# Side-chain swaps in a nanobody against an RsmB/NOP-type methyltransferase domain

## The starting design

The starting design was a 117-residue nanobody (VHH) modelled against a SAM-dependent methyltransferase RsmB/NOP-type domain-containing protein from a marine sediment metagenome.

Target sequence: MLKSGLLSLKSGGKLLYCTCSIAPEENELVVNEILKKMENYSIIEIFKDFGVPGLNNVFGIDLIEDLKLSQRLYPHIHDTIGFYFCLIKKLN

Starting nanobody: QVQLQESGGGLVQPGGSLRLSCAASGSIIKDHPVGWYRQAPGKQREPVAISMTDGRLVYAEPVKGRFTISRDNAQNKVYLQMNSLKPEDTAVYYCWLFDIDREENSWGQGTQVTVSS

A model of the two together, with the target as the first chain:
């Protein structure tokens, strides 16, 4: 799903990967596994003044550096409904 | 400049329904992610429902099964159908659009939803 969407983008095209999960297995690890094999994409920050940078180290494993530009939203700690946003641009 | 104007908020009893509407101008909604956020008193703004350009819909867990986001691309509008409303849904609801070409967020002014006896 994510991989096929990225491959179908035109040059300069963008795709938003968004989930309502805090699990890195559904978020950063998915994006990392796809983008680590692809050279023609970058990640772009969506929110400038709120949100938390995405993880680029998970389970002791370093992920691609661009994942820090993906963003997580945590509404409130004890009522946390997490969202993950990763905007990906095709460069060429 | 993208302009977003919400309507349809109000006071409703628990268990009731409301339909929020957002009219967009200055941008064609079919080309961009759009959605609804809300902010309750004393809380941070949080996403409620997001419609992505590829047709995927993402809902916050507390609203799944009760809220439905939809688009009317012909009228350039976004809707939020809110059913089985609870007092916890009380918040200002904001229409949101992310212009992926300009890499800019746009927000409406907000519409108040109050769920109370």
């Amino acid at each position: 799903m994510l991989k096929s969407g990225l491959l179908s983008l035109k040059s300069g095209g963008k795709l938003l990967y968004c989930t309502c999960s805090i699990a890195p297995e559904e978020n950063e690890l998915v994006v990392n596994e796809i983008l680590k094999k692809m050279e023609n994409y970058s990640i772009i920050e969506i929110f400038k003044d709120f949100g938390v940078p995405g993880l680029n180290n998970v389970f002791g494993i370093d992920l691609i550096e661009d994942l820090k530009l993906s963003q997580r939203l945590y509404p409130h700690i004890h009522d946390t409904i997490g969202f993950y946003f990763c905007l990906i641009k095709k460069l060429n | 400049q993208v302009q977003l104007q919400e309507s349809g908020g109000g006071l409703v009893q628990p268990g009731g329904s409301l339909r929020l509407s957002c009219a967009a101008s200055g941008s064609i909604i079919k080309d961009h992610p759009v959605g609804w956020y809300r902010q309750a008193p004393g809380k941070q703004r949080e996403p409620v429902a997001i419609s992505m350009t590829d047709g995927r819909l993402v809902y916050a867990e507390p609203v799944k099964g009760r809220f439905t986001i939809s688009r009317d691309n012909a009228q350039n509008k976004v809707y939020l159908q809110m059913n089985s409303l609870k007092p916890e849904d009380t918040a200002v609801y904001y229409c949101w659009l992310f212009d992926i070409d300009r890499e800019e967020n746009s927000w409406g002014q907000g519409t108040q939803v109050t769920v109370s006896s």

Residues are numbered sequentially along each chain, not by an antibody scheme. No experiment stands behind the structures or binding outcomes; all are computed predictions.

The nanobody lay across a largely hydrophobic face of target strands and loops. Its CDR2 covered target L16, C18 to C20, F83 and F85, while CDR3 reached K14, I44, I46, F47 and L87. P33 in CDR1 met target L16, and framework residues P47, A60, E61 and W107 extended the interface to L73, F83, I81 and F50. Each mutant was made from, and compared with, the working design, meaning the best one up to that point.

## F98->I and I100->E

In the binder's CDR3, F98 rested against target I46 and L87, while I100 touched K14 and L87 and made a backbone hydrogen bond to K14. Here the two swaps lowered predicted binding sharply, and the mutant had no reliable placement. Losing a ring and putting a charge beside L87 could each have been costly, but their effects could not be separated.

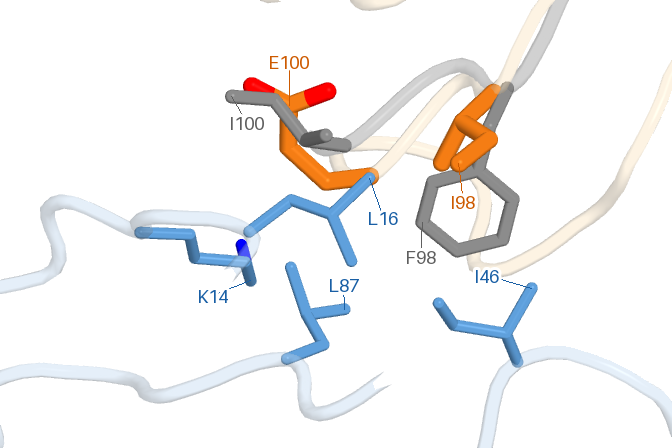
F98->I and I100->E overlaid on the earlier pose, with old side chains gray, new ones orange, and target K14, L16, I46 and L87 blue. Here and below, any dashes link polar atoms that lie close in one sampled model; a bond that most other predictions lack is treated as absent in the text.

## V58->A

Binder V58, in CDR2, was nestled among target C18, T19, C20 and F83. Predicted affinity with alanine was badly compromised. No dependable complex emerged, perhaps because a lone methyl group left this nonpolar niche underfilled.

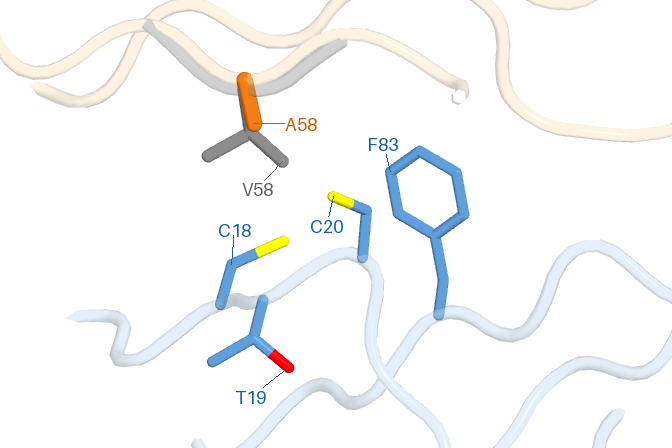
V58->A overlaid on the earlier pose, near target C18, T19, C20 and F83.

## T53->S and V58->F

This mutant changed the same valine along with its CDR2 neighbour T53, which had no consistent target contact. The pair was predicted to render the binder far less potent, and its position on the target was uncertain. Crowding by the phenyl ring was a plausible cause, though this mutant alone could not clear the serine.

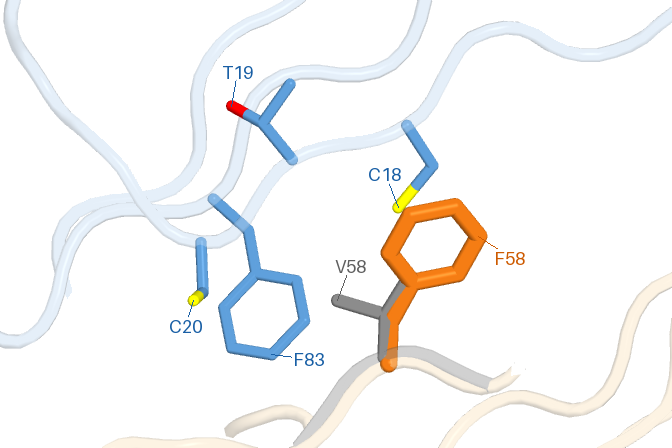
V58->F overlaid on the earlier pose, near target C18, T19, C20 and F83.

## D54->E

Binder D54, also in CDR2, made no lasting contact with the target. All told, the D54->E mutant was predicted to bind more strongly, and it became the working design. Glutamate stayed clear of the target too, so the contacts did not explain the gain.

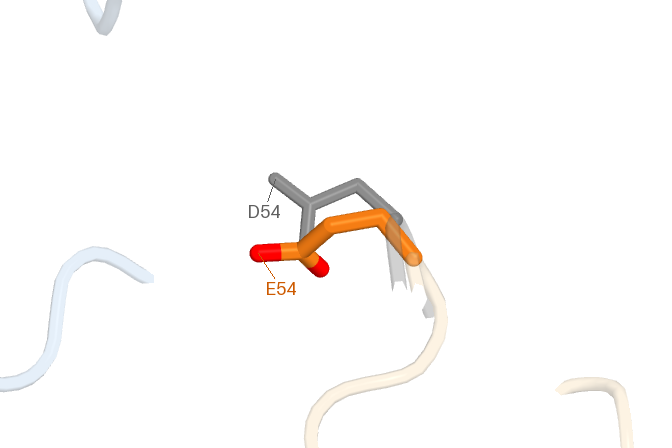
D54->E, with no target residue close enough to be drawn.

## E103->R

In the working design, CDR3 residue E103 lay against target K14 and I44 and formed a salt bridge with K14. Here arginine lowered predicted binding and left the complex poorly defined. Reversing the charge probably turned attraction to the lysine into repulsion.

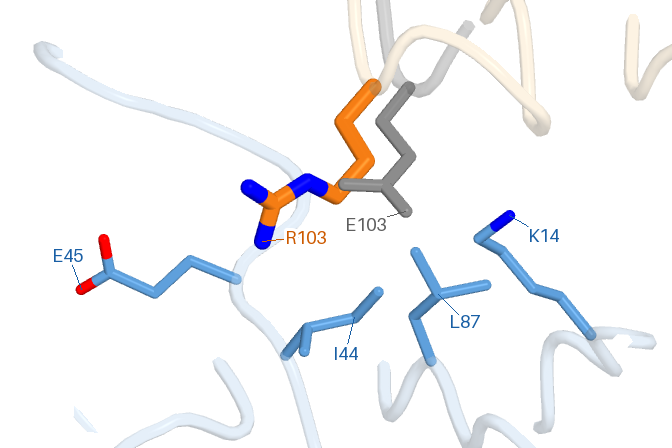
E103->R with target K14, I44, E45 and L87.

## I100->Y

Binder I100 contacted target K14 and L87, with its backbone hydrogen-bonded to K14. Predicted affinity with tyrosine was greatly improved, and the swap was carried forward. Y100 kept those interactions, reached target L15 and L16, and added a hydrogen bond to the L16 backbone. Elsewhere, binder E103 gained a salt bridge with K89 but left I44, and D101 lost a backbone hydrogen bond to K14. Tyrosine likely suited this strand because its ring could cover the leucines while its hydroxyl could pair with exposed backbone.

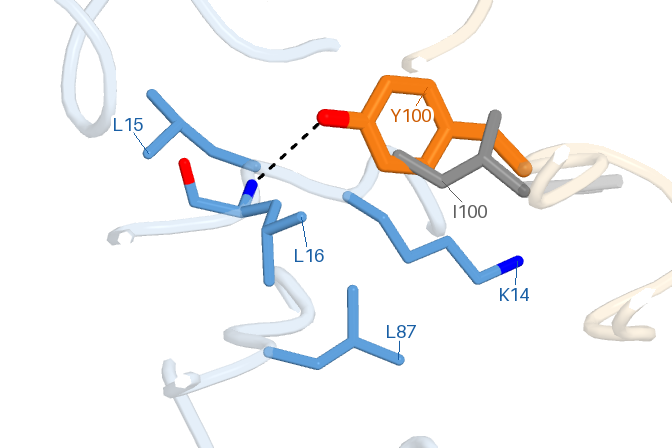
I100->Y with target K14, L15, L16 and L87.

## P33->T

P33, in the binder's CDR1, sat against target L16. Threonine was expected to make the binder far less potent, and no convincing binding mode was found. Proline may have offered both a nonpolar surface for the leucine and a backbone constraint that threonine lacked.

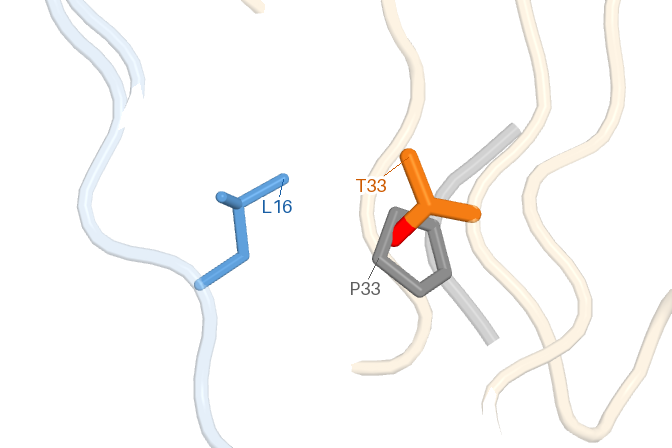
P33->T with target L16.

## E103->F

Binder E103 now leaned on target K14 and formed salt bridges with both K14 and K89. All told, the phenylalanine mutant was predicted to bind much more weakly. It could not be placed reliably, perhaps because a bulky, neutral ring satisfied neither lysine.

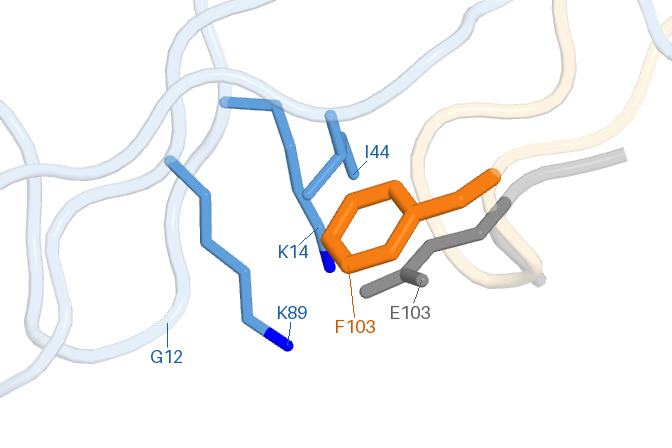
E103->F overlaid on the earlier pose, near target G12, K14, I44 and K89.

## Y100->V

Binder Y100 spanned target K14, L15, L16 and L87, with hydrogen bonds to K14 and L16. Here valine cut predicted binding steeply and left the orientation unresolved. It presumably had too little reach, and it had no hydroxyl to offer the L16 backbone.

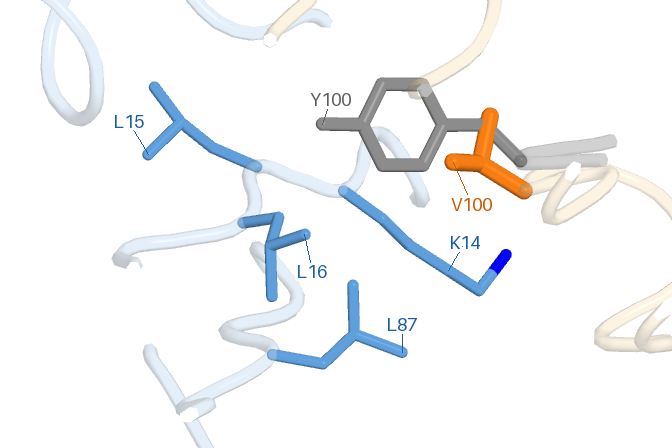
Y100->V with target K14, L15, L16 and L87.

## Y100->N

The same tyrosine, lying along the target's K14 to L16 strand, was next swapped for asparagine. Computed affinity was compromised, though less than with valine. N100 kept its contact and backbone hydrogen bond with K14 but lost all three leucines and the bond to L16. New contacts from binder I50 to C18 and E103 to I44 evidently did not compensate. A short polar group appeared unable to replace the ring, although the contacts did not show why it fared better than valine.

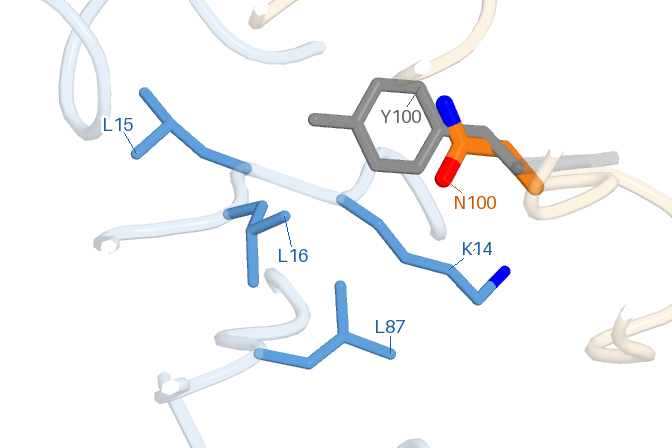
Y100->N with target K14, L15, L16 and L87.

## Y100->R

Another swap put arginine where Y100 met target K14 and the leucines. It was predicted to leave the binder far less potent, with no trustworthy docked structure. Arginine had the length, but its positive charge was probably unwelcome beside a lysine and a nonpolar patch.

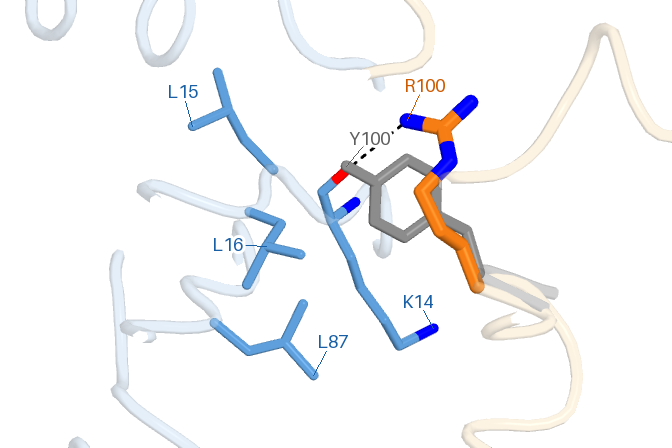
Y100->R with target K14, L15, L16 and L87.

## E103->I

Binder E103, the partner of target K14 and K89, was changed to isoleucine. Overall, this mutant was modelled as binding more weakly. I103 touched K14 and I44 but could form neither salt bridge. Together with the arginine and phenylalanine results, this suggested that negative charge mattered more here than hydrophobic contact.

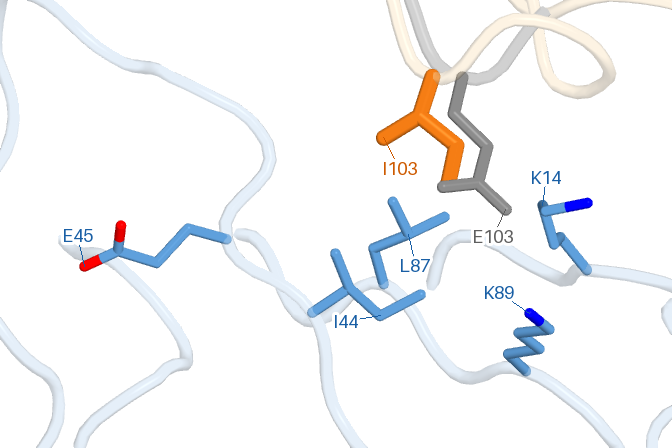
E103->I with target K14, I44, E45, L87 and K89.

## V58->F

Phenylalanine was now tested alone at binder V58, among target C18, T19, C20 and F83. Here the swap reduced predicted binding markedly, and no well-supported complex formed. The ring was therefore harmful without T53->S. Since alanine had also fared poorly, the niche seemed closely matched to valine's size.

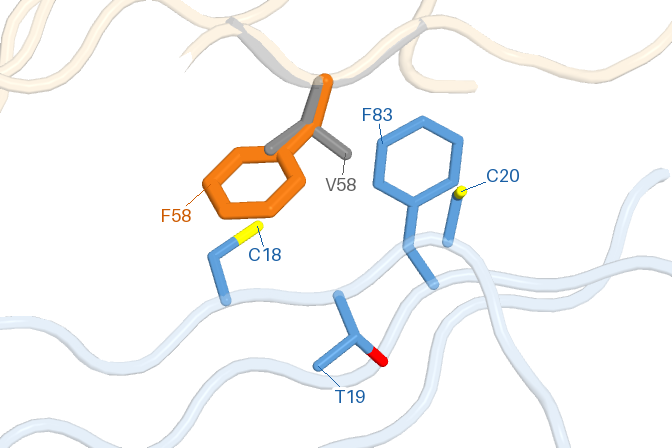
V58->F overlaid on the earlier pose, beside target C18, T19, C20 and F83.

## I50->V

In the working design, CDR2 residue I50 rested on target F85. Predicted affinity with valine was essentially unaltered, and isoleucine was retained. V50 kept F85 and also touched C18, suggesting that a slightly smaller branched side chain could do the same job.

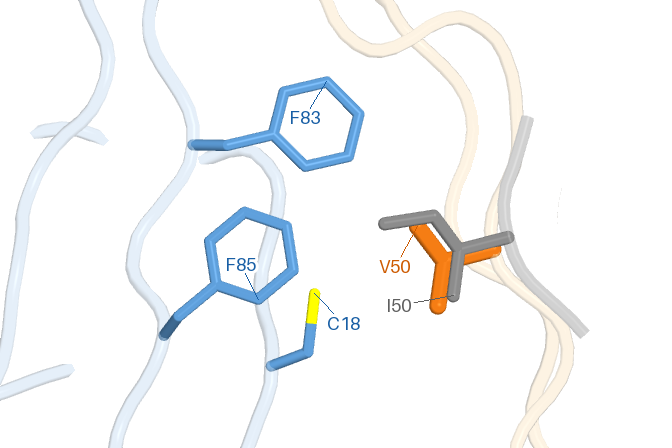
I50->V with target C18, F83 and F85.

## I50->Y

The isoleucine facing target F85 was then swapped for tyrosine. This was expected to render the binder much less potent, and its placement became doubtful. A site that accepted isoleucine and valine probably lacked room for a large ring with a polar tip.

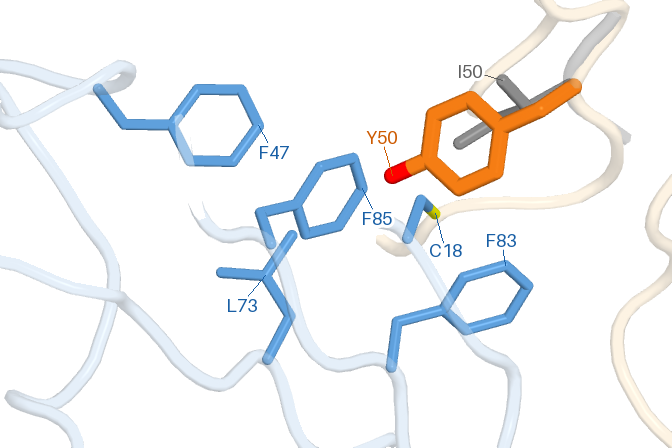
I50->Y overlaid on the earlier pose, near target C18, F47, L73, F83 and F85.

## M52->V and Y59->F

In the binder's CDR2, M52 contacted target L16 and C18, while Y59 only grazed C20 and F83. All told, the double mutant was predicted to bind more strongly, and both swaps entered the working design. V52 and F59 kept the same partners, so the contacts gave no clear explanation. The stiffer valine or the loss of a hydroxyl may have helped, but neither swap was tested alone.

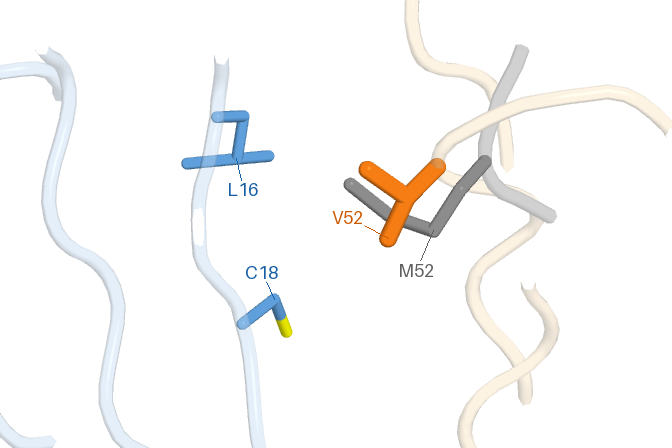
M52->V with target L16 and C18.

## P33->Y and Y100->W

Binder P33 touched target L16, while Y100 lay against K14, L15 and L87 and hydrogen-bonded to K14 and the L16 backbone. Here the two swaps lowered predicted binding severely, leaving no credible arrangement. Two larger rings may have crowded the same strand. Because losing P33 had already proved costly, tryptophan itself could not be judged.

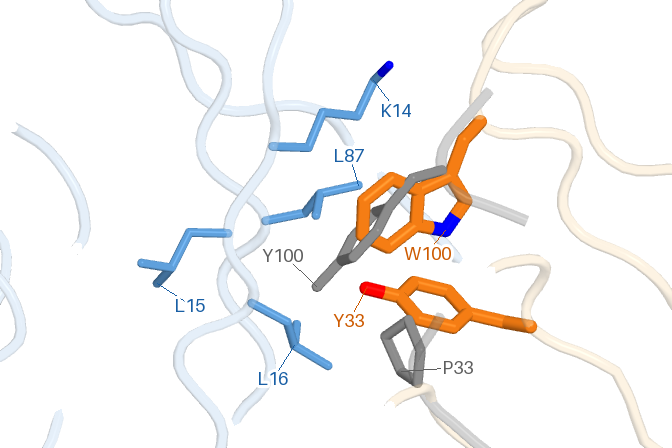
P33->Y and Y100->W with target K14, L15, L16 and L87.

## R56->E and F98->H

Binder R56 in CDR2 brushed target M1, and F98 in CDR3 met I46 and L87. Predicted affinity for the pair was about unchanged, and neither swap was adopted. E56 lightly touched C18, while H98 kept both of phenylalanine's partners. A flat ring may have sufficed at position 98, although opposing effects of the two swaps could have cancelled.

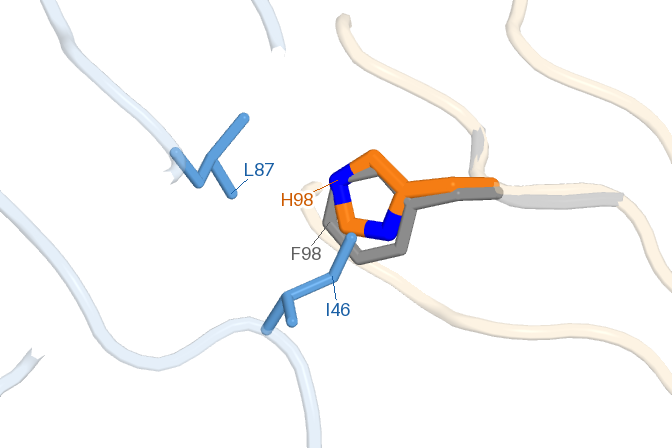
F98->H with target I46 and L87.

## N105->E

N105, in the binder's CDR3, hydrogen-bonded to the backbone of target I46 and lay against F47. Glutamate was predicted to make the binder far less potent. E105 still touched F47, but the hydrogen bond disappeared, as did the contact between binder Y100 and target L15. The asparagine amide had probably donated to a backbone carbonyl, which a carboxylate could not do.

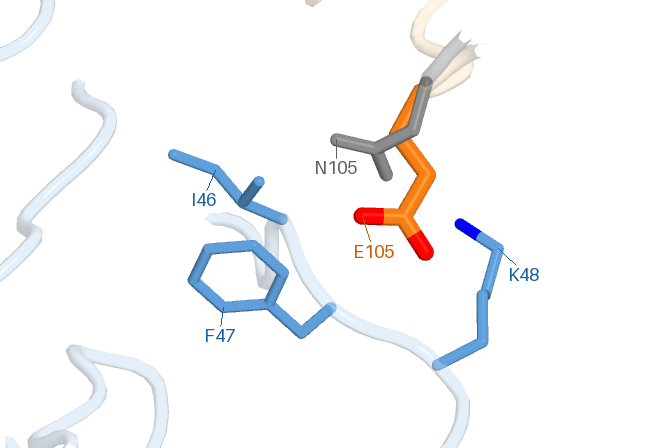
N105->E with target I46, F47 and K48.

## The final design

The best design carried M52->V, D54->E, Y59->F and I100->Y. It was predicted to bind far better than the starting design, with a confidently modelled interface.

Final nanobody: QVQLQESGGGLVQPGGSLRLSCAASGSIIKDHPVGWYRQAPGKQREPVAISVTEGRLVFAEPVKGRFTISRDNAQNKVYLQMNSLKPEDTAVYYCWLFDYDREENSWGQGTQVTVSS

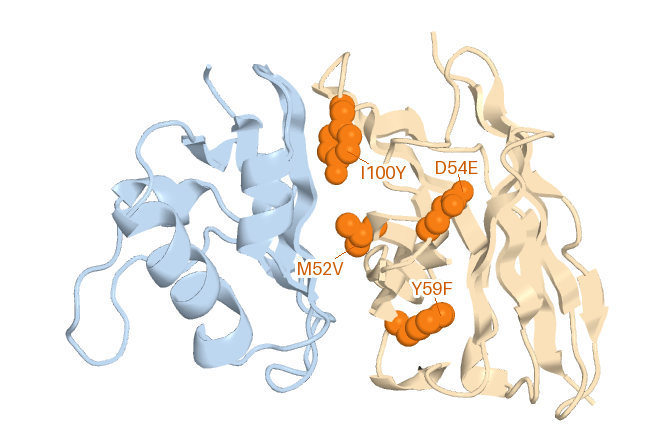
The final complex, with the target pale blue, the binder pale orange and the changed side chains as orange spheres.

## What the target favored

The predictions favored a closely fitted nonpolar surface with a few specific polar anchors. In CDR3, these anchors were tyrosine at 100 for the target's K14 to L16 strand, glutamate at 103 for K14 and K89, and asparagine at 105 for the I46 backbone. A ring at 98 covered target I46 and L87, and the unvaried binder residues W96, W107, P47 and A60 completed the hydrophobic contact.

Elsewhere, compact side chains were preferred: proline at 33, isoleucine or valine at 50, and valine at 58. E54 and the V52/F59 pair also improved predicted binding, for reasons the contacts did not reveal. The swaps to avoid were aromatic rings at 50 or 58, alanine at 58, threonine at 33, short or positively charged side chains at 100, loss of the negative charge at 103, and glutamate at 105.